Mutating a helical minibinder against a phasin domain

The target is a phasin domain-containing protein from Betaproteobacteria. Its site is a long, mostly helical surface, which the 63-residue starting binder meets with two helices and the loop between them.

Target sequence: MSNQVSFNPESYQKYVSDIRKLVSNINEINQKIISSNQDYATESYKAYEEHMQALMSSKNPMDYFNINRRYVQESSSRFQRLLTKRYSLFDELSKKLMDQNNIMFLFPQQIQDAILKFRQSGKMDMLNPDLWSKFTNMLTNRV

Starting binder: MTMKEELKEVAGELVSQVVNNIFMLMAPVKGLTKEGLEEIKEIAKKIAKKLVKKVKKIIDENE

Predicted complex (target, then binder):
């Protein structure tokens, strides 16, 4: 009984306004995720083409090893930058959500718990399949 | 549209967007292929529908 929230026209207007602003901010983050995927795909394709050209220009087996090692190193570095960007975008998302104390009672506890758990993760944990399963279970009320 | 109905609509959109963004961020390898992107979207959609129902119920119980 005591935990019911009474809505009046001013409450609805404020909640709707705050939520619309937050949705707009989250849409911006979504666009950054899409752009990050596109940039990574474009850079990966260019790197693959340069790698194939280097292999085709190779004159001996030792060059193959060095060319391949460089490609692996560059590819690893490129992927690490993607992960760093993804973690930064999640940090931005989580901060915007946690700043909205006045509407947090509308969010299921599962979303709040999942955000807090993900913030405690490092960027390398994003590669962990067990984190995927655990995160999905938290969102479906399966901890 | 009433303000209560508008609140339910925007809150539902917020929850759906949050779930989608979290899943897109959590699966960087899968999100790089068309097939992986569709899998992520289907999982996020299923979970989001459940959570949107909870949000709408919370709003209804406050009136």
């Amino acid at each position: 009984m005591s935990n019911q929230v009474s809505f009046n026209p001013e409450s609805y207007q404020k909640y709707v306004s705050d939520i619309r602003k937050l949705v707009s901010n989250i849409n911006e983050i979504n666009q950054k995720i899409i752009s990050s995927n596109q940039d990574y795909a474009t850079e990966s394709y260019k790197a693959y083409e340069e790698h194939m050209q280097a292999l085709m220009s190779s004159k001996n087996p030792m060059d193959y090893f060095n060319i391949n090692r460089r490609y692996v190193q560059e590819s690893s570095s490129r992927f690490q930058r993607l992960l760093t960007k993804r973690y930064s975008l999640f940090d931005e998302l989580s901060k915007k959500l946690m700043d909205q104390n006045n509407i947090m009672f509308l969010f299921p506890q599962q979303i709040q718990d999942a955000i807090l758990k993900f913030r405690q993760s490092g960027k390398m944990d994003m590669l962990n399949p067990d984190l995927w399963s655990k995160f999905t279970n938290m969102l479906t009320n399966r901890v | 549209m009433t303000m209560k109905e508008e609140l339910k609509e925007v809150a539902g959109e917020l929850v759906s967007q949050v779930v989608n963004n979290i899943f897109m961020l959590m699966a960087p390898v899968k999100g790089l292929t068309k097939e992986g992107l569709e899998e992520i979207k289907e999982i996020a959609k299923k979970i989001a529908k459940k959570l949107v129902k909870k949000v709408k119920k919370i709003i209804d119980e406050n009136e």

All structures and binding effects here are model predictions, and experiments might show otherwise. Mutations are always in the binder, and each candidate is compared with the parent sequence, the best design up to that point.

1. Mutating glutamate 13 to lysine, proline 28 to asparagine and lysine 50 to asparagine greatly weakens predicted binding. No reliable pose emerges. In the parent, Glu13 lies against target Val23 and loop residue Pro28 against target Leu83, while Lys50 has no stable partner. Losing proline may loosen the loop, though the charge reversal could also matter.

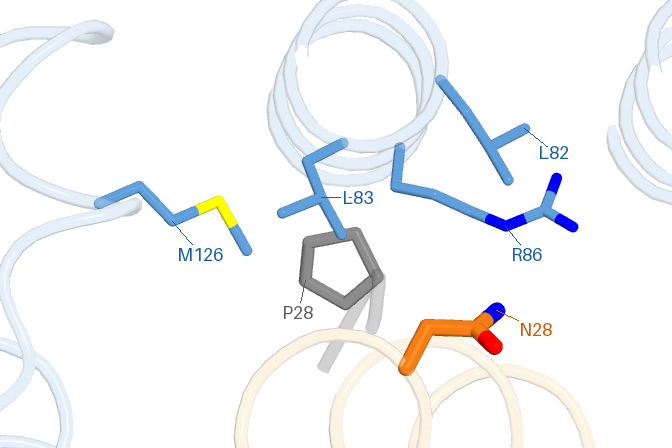
Proline 28 to asparagine near target Leu83 and Arg86, with the old side chain gray, the new one orange and target residues blue. Throughout, dashed lines are the polar contacts of just the one model drawn; only those that persist from model to model count as bonds in the text.

2. Computationally, the candidate carrying lysine 4 to leucine, alanine 27 to phenylalanine and leucine 51 to tryptophan binds comparably to the parent, which is kept. Phe27 adds target Leu131 to the existing Trp132 contact. Trp51, on the second helix, trades target Gln110 and Ile111 for Leu106 and Phe107, and hydrogen-bonds to the Leu106 backbone. However, Leu4 lets go of target Tyr12 and binder Ile22 leaves target Phe135, so gains and losses may cancel.

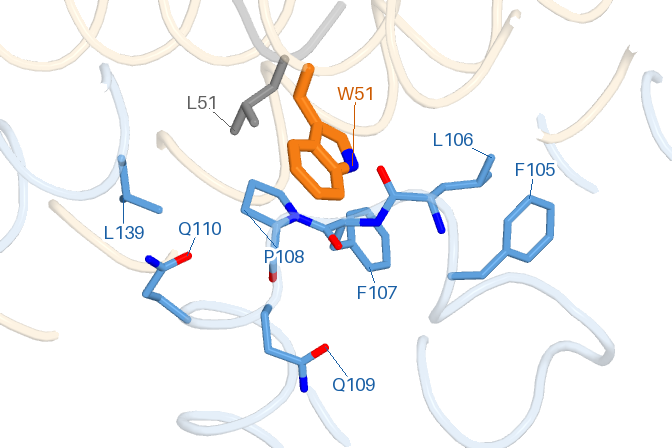
Leucine 51 to tryptophan beside target Leu106, Phe107 and Pro108.

3. Changing leucine 7 to arginine, valine 10 to lysine and alanine 27 to serine gives a far poorer predicted binder. No dependable complex forms. On the parent's first helix, Leu7 nestles among target Phe7, Tyr12, Tyr15 and Val16, and Val10 meets target Val16, Ile19 and Arg20. Burying two positive charges there is probably costlier than changing the loop's contact with target Trp132.

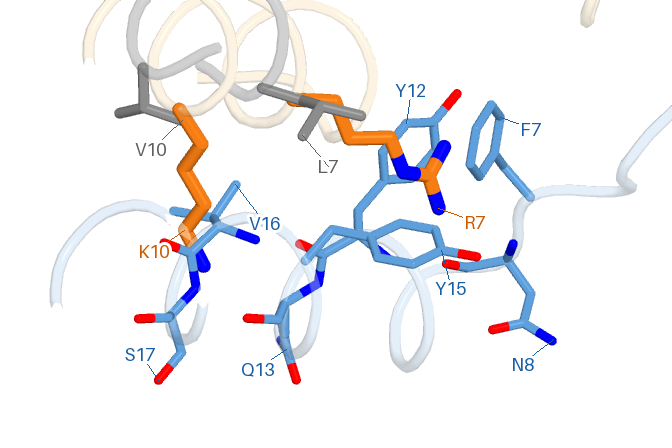
Leucine 7 to arginine and valine 10 to lysine, overlaid on the earlier pose near target Phe7, Tyr12 and Val16.

4. Together, asparagine 21 to serine, valine 29 to aspartate and isoleucine 43 to tyrosine are predicted to enhance affinity, and this becomes the parent. Ser21 gives up asparagine's hydrogen bond to the target Ile26 backbone, Asp29 stays against target Phe79, and Tyr43 only grazes target Thr140. Nearby, binder Gln17 gains a hydrogen bond to target Asn30, and the backbone bond to target Arg86 passes from binder Met24 to Ala27. The smaller serine may let the helix settle, but no single mutation can be credited.

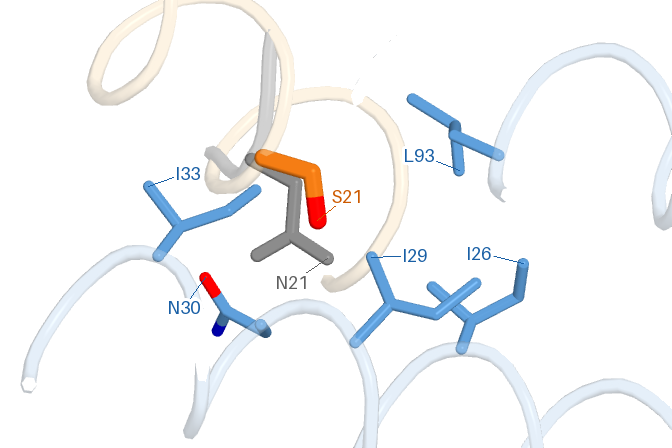
Asparagine 21 to serine near target Ile26, Asn30 and Ile33.

5. For valine 18 to threonine, phenylalanine 23 to alanine and lysine 46 to arginine, the prediction is a steep decline in affinity. The binder shifts. Phe23 spans target Trp132, Thr136 and Leu139, whereas alanine reaches only Trp132, which suggests the ring's bulk matters. Thr18 keeps target Leu97 and adds Phe107, and Arg46 bonds to the target Leu139 backbone, but these additions do not rescue the candidate.

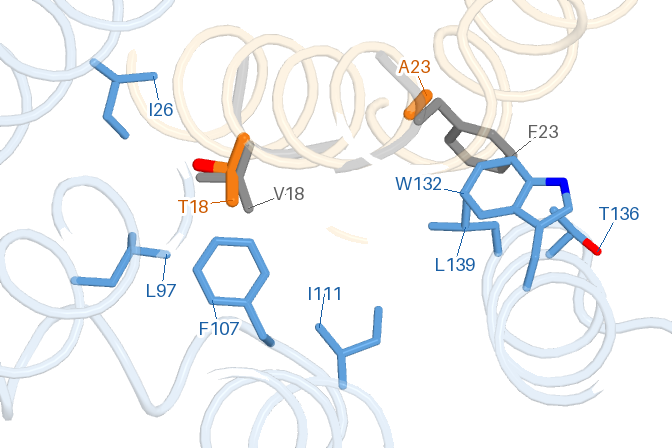
Valine 18 to threonine and phenylalanine 23 to alanine, with target Leu97, Trp132 and Leu139.

6. Mutating glutamine 17 to leucine, alanine 27 to valine and isoleucine 47 to valine strengthens predicted binding, and all three are carried forward. Leu17 exchanges the hydrogen bond to target Asn30 for packing against target Val23, Ile26, Asn27 and Asn30. Val27 preserves the backbone bond to target Arg86, and Val47 keeps target Leu139 while losing Thr140. Leucine's broader nonpolar contact is the likeliest benefit, though it is not tested alone.

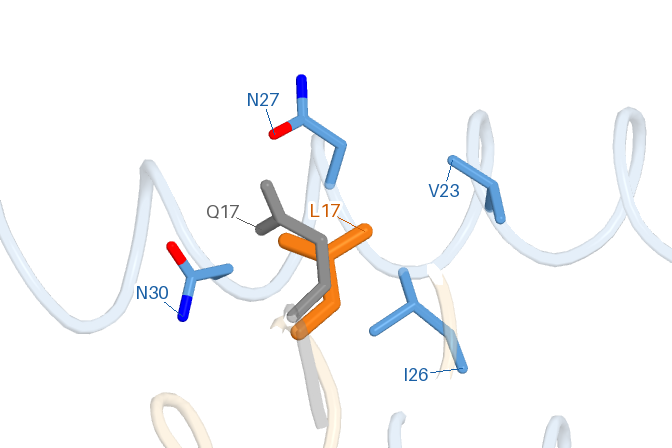
Glutamine 17 to leucine beside target Val23, Ile26, Asn27 and Asn30.

7. The candidate with valine 18 to threonine, isoleucine 22 to lysine and lysine 46 to arginine binds much less favorably in the model. It finds no convincing pose. The threonine and arginine still allowed one in candidate 5, so suspicion falls on Lys22, which puts a charge where isoleucine meets target Phe135.

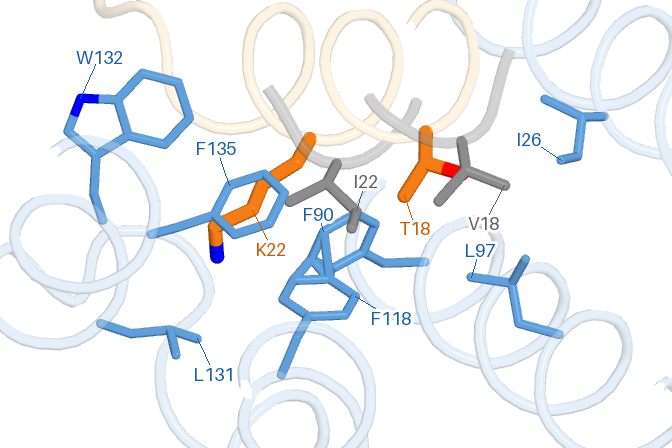
Isoleucine 22 to lysine and valine 18 to threonine, with target Leu97 and Phe135.

8. Changing glutamate 6 to aspartate, valine 10 to aspartate and isoleucine 22 to histidine yields a much poorer predicted binder. Its placement is uncertain. The shorter Asp6 may not reach target Arg20, glutamate's salt-bridge partner, while the other two mutations bring polarity to the contacts with target Val16, Ile19 and Phe135.

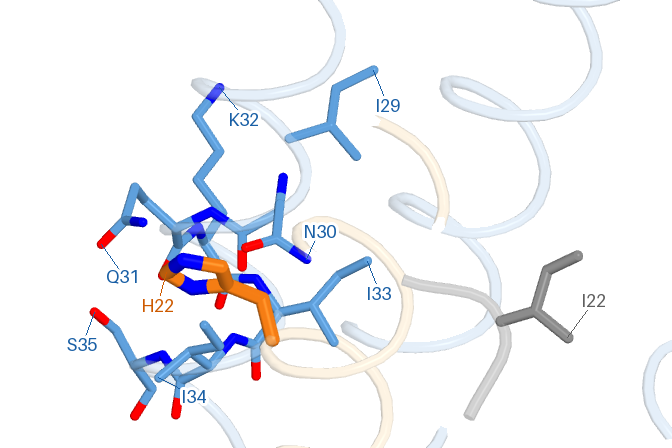
Isoleucine 22 to histidine, overlaid on the earlier pose with target Asn30 and Ile33.

9. Valine 18 to glutamate, valine 27 to isoleucine and leucine 51 to phenylalanine are predicted to reduce affinity sharply. The complex is left undefined. Positions 27 and 51 accepted larger groups in candidate 2, so the likelier trouble is a carboxylate replacing valine against target Leu97.

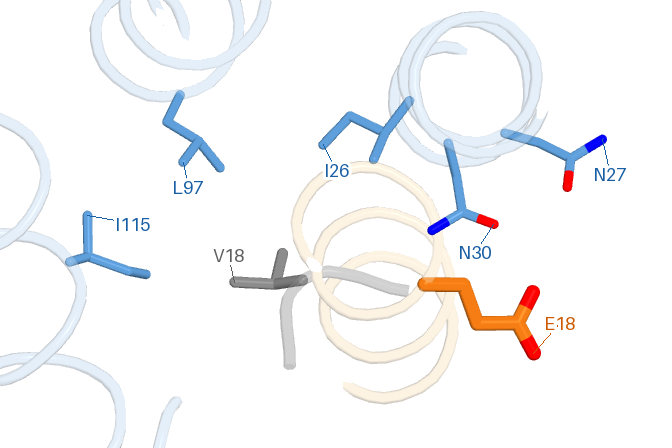
Valine 18 to glutamate, overlaid on the earlier pose near target Ile26 and Leu97.

10. With alanine 11 to methionine, leucine 25 to arginine and valine 27 to serine, predicted affinity declines. Alanine only brushes target Ile19, while Met11 also reaches target Ile103, Leu106 and Phe107. But Arg25 abandons target Ile33, Arg86 and Leu89, keeping Phe90 and adding Phe118, and Ser27 moves against target Trp132. Both positions lose their backbone bonds to target Arg86, which plausibly outweighs methionine's extra packing.

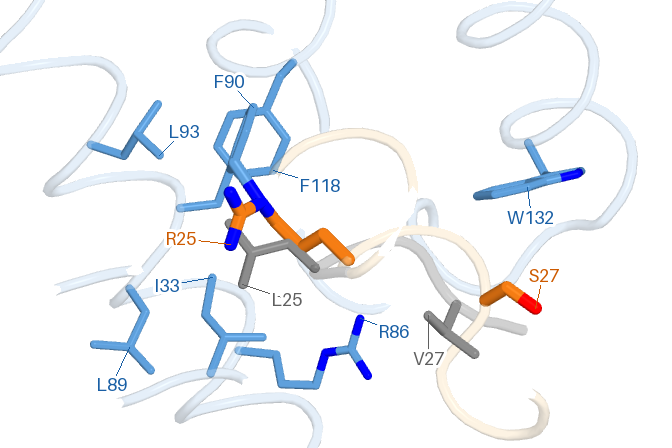
Leucine 25 to arginine and valine 27 to serine, with target Arg86, Phe90 and Trp132.

11. Mutating glutamate 6 to tryptophan, valine 15 to tryptophan and leucine 37 to serine severely weakens modelled binding. No clear pose results. Trp6 cannot form the salt bridge to target Arg20, Trp15 may overfill valine's place against target Phe107 and Ile111, and Ser37 offers target Asn37 less surface.

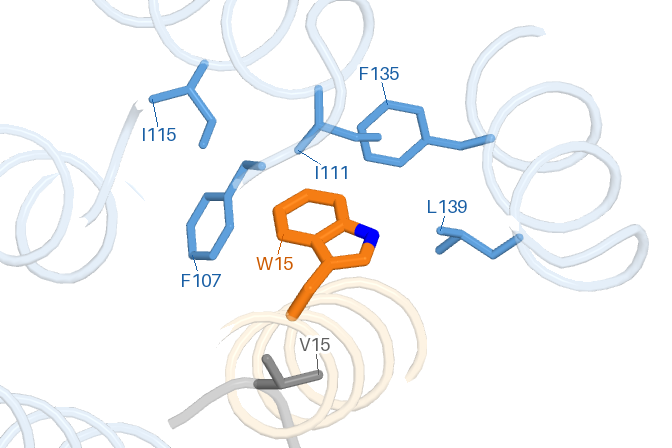
Valine 15 to tryptophan near target Phe107 and Ile111.

12. Computationally, methionine 3 to leucine, valine 10 to alanine and glycine 36 to glutamate compare very unfavorably with the parent. The binder has no settled position. Met3 ordinarily covers target Tyr12, Gln13 and Val16, and Gly36 has no lasting contact. Alanine may underfill the space by target Val16 and Ile19, though the parent's contacts hardly explain so large a loss.

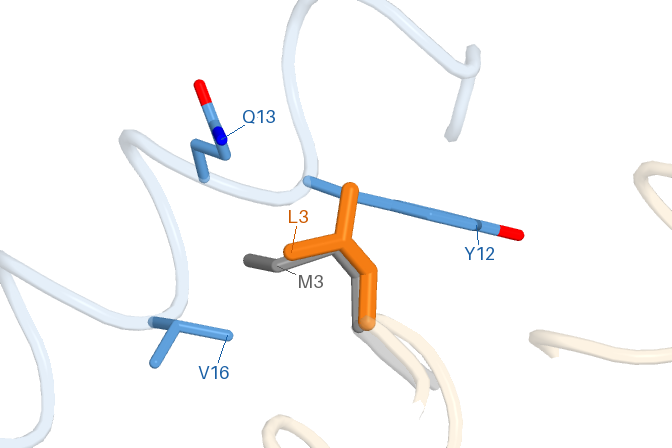
Methionine 3 to leucine beside target Tyr12, Gln13 and Val16.

13. Changing serine 21 to aspartate, leucine 32 to proline and valine 55 to isoleucine makes a far poorer predicted binder. There is no trustworthy pose. The parent's Ser21 now hydrogen-bonds to target Asn30, and a charge may fit badly there. Proline could distort the loop where Leu32 meets target Asn37 and Tyr40. Val55 has little contact to lose.

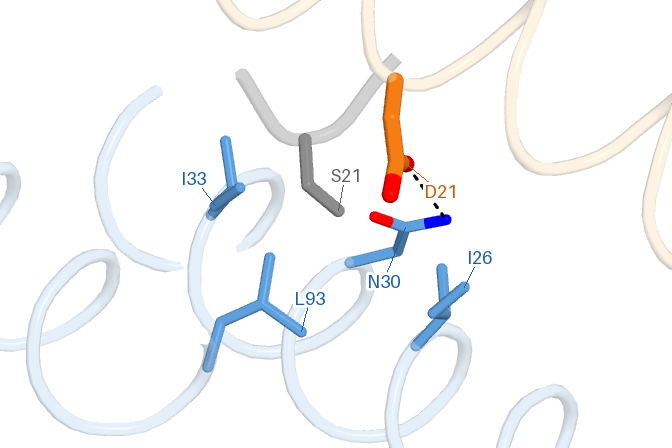
Serine 21 to aspartate near target Asn30 and Ile33.

14. Valine 10 to methionine, glutamate 13 to arginine and leucine 17 to phenylalanine are expected to reduce affinity greatly. The model cannot place this candidate reliably. All three enlarge side chains facing the target helix from Val16 to Asn30, so crowding is plausible. Position 13 also turns positive, as in candidate 1, perhaps repelling target Arg20.

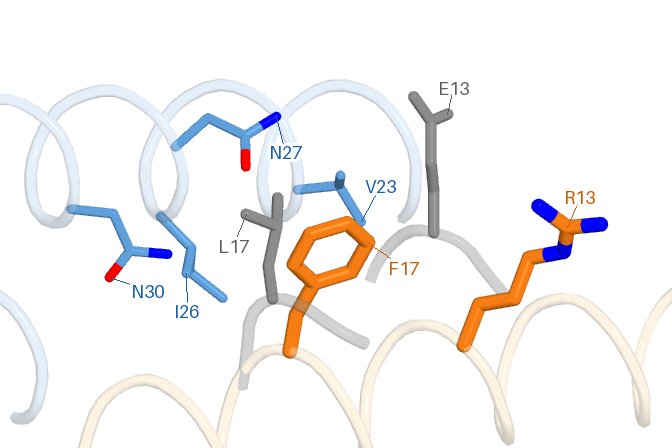
Leucine 17 to phenylalanine and glutamate 13 to arginine, with target Val23, Ile26 and Asn27.

15. For serine 21 to glutamine, phenylalanine 23 to leucine and valine 27 to alanine, computed affinity falls steeply. No firm pose appears. Earlier parents carried Ala27, making the other two more suspect: glutamine may be too long beside target Asn30, and leucine may not match the ring against target Trp132.

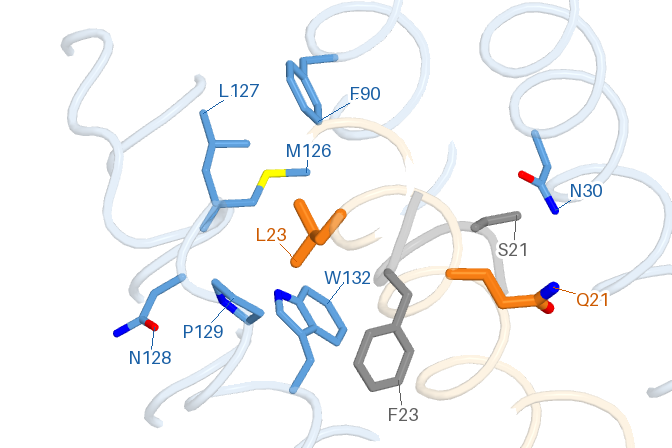
Phenylalanine 23 to leucine and serine 21 to glutamine, with target Asn30 and Trp132.

16. Mutating valine 55 to tyrosine, isoleucine 58 to tyrosine and glutamate 63 to arginine greatly weakens predicted binding. None of the new side chains holds a contact, and Ile58's packing with target Leu106 is gone. The binder moves, and its Met3, Lys4 and Leu7 lose target Val16, Tyr12 and Phe7, respectively. The two rings may be too bulky for the original arrangement.

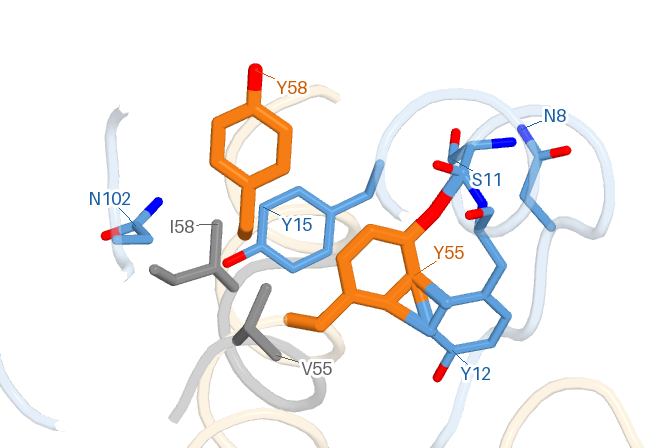
Isoleucine 58 to tyrosine and valine 55 to tyrosine, with the old binder overlaid on the new pose near target Tyr12 and Tyr15.

17. The candidate carrying leucine 14 to isoleucine, leucine 17 to phenylalanine and valine 55 to phenylalanine binds far less favorably in the model. Its pose is unresolved. Leu14 fits among target Ile19, Leu22, Val23 and Phe107, where different branching may be awkward. Phe17 recurs from candidate 14 and a ring at 55 from candidate 16, so either could contribute.

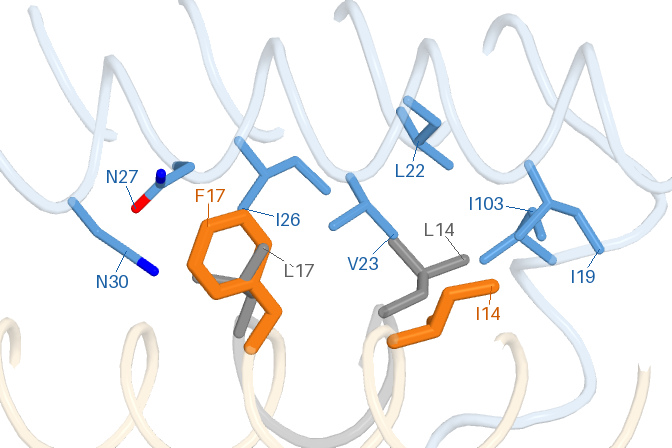
Leucine 14 to isoleucine and leucine 17 to phenylalanine, with target Ile19, Leu22, Val23 and Ile26.

18. Changing leucine 37 to aspartate, isoleucine 58 to valine and glutamate 63 to valine produces a much poorer predicted binder. Asp37 loses target Asn37, and Val58 leaves target Leu106, merely skimming Phe105. Val63 gains packing on target Phe7 and Tyr12, but binder Met3 and Glu6 lose contacts, suggesting that the first helix is disturbed too.

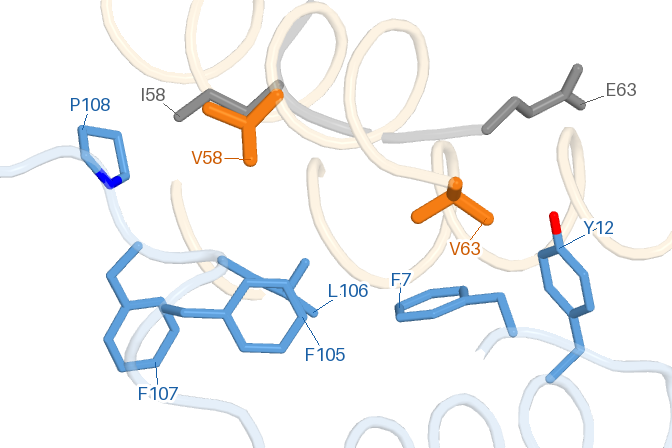
Isoleucine 58 to valine and glutamate 63 to valine, with target Phe7, Tyr12 and Leu106.

19. Valine 27 to alanine, leucine 51 to alanine and valine 55 to alanine are predicted to reduce affinity. The binder repositions. Position 27 loses its backbone bond to target Arg86, position 51 leaves target Gln110, Ile111 and Leu139, and Ala55 ends up against target Tyr12 and Tyr15. The second helix seems to need some bulk to stay in register.

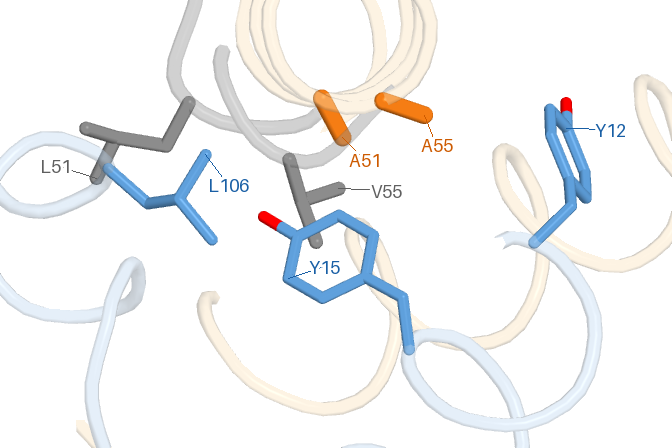
Leucine 51 to alanine and valine 55 to alanine, with the old binder overlaid on the new pose near target Tyr12, Tyr15 and Leu106.

The best design is candidate 6, with a confidently modelled interface and far better predicted binding than the start. It carries Leu17, Ser21, Val27, Asp29, Tyr43 and Val47.

Final binder: MTMKEELKEVAGELVSLVVNSIFMLMVPDKGLTKEGLEEIKEYAKKVAKKLVKKVKKIIDENE

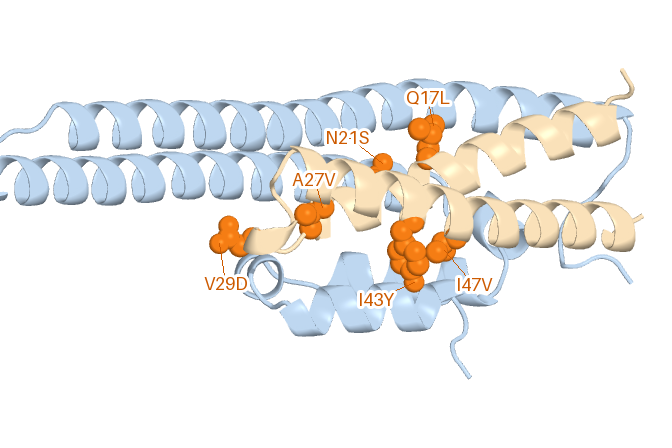
The final complex, with the target pale blue, the binder pale orange and side chains that differ from the start as orange spheres.

The predictions favor a long, closely fitted nonpolar face on the first helix, although grouped mutations leave individual preferences as inferences. Binder Leu7, Val10, Leu14 and Leu17 follow the target from Phe7 to Asn30, while Val15 and Val18 meet target Phe107, Ile111 and Leu97. Binder Ile22, the aromatic Phe23 and Met26 cover the patch around target Trp132 and Phe135, and Leu25 sits against target Leu89 and Phe90. On the second helix, Leu51 and Ile58 supply medium-sized hydrophobic groups near target Ile111 and Leu106.

The favored polar contacts are a salt bridge from binder Glu6 to target Arg20, a small hydrogen-bonding residue at 21 for target Asn30, and backbone bonds from positions 25 and 27 to target Arg86. The predictions argue against charges at binder positions 7, 10, 18, 22 and 25, a positive charge at 13, trimming Phe23, and large rings at 15, 17, 55 and 58.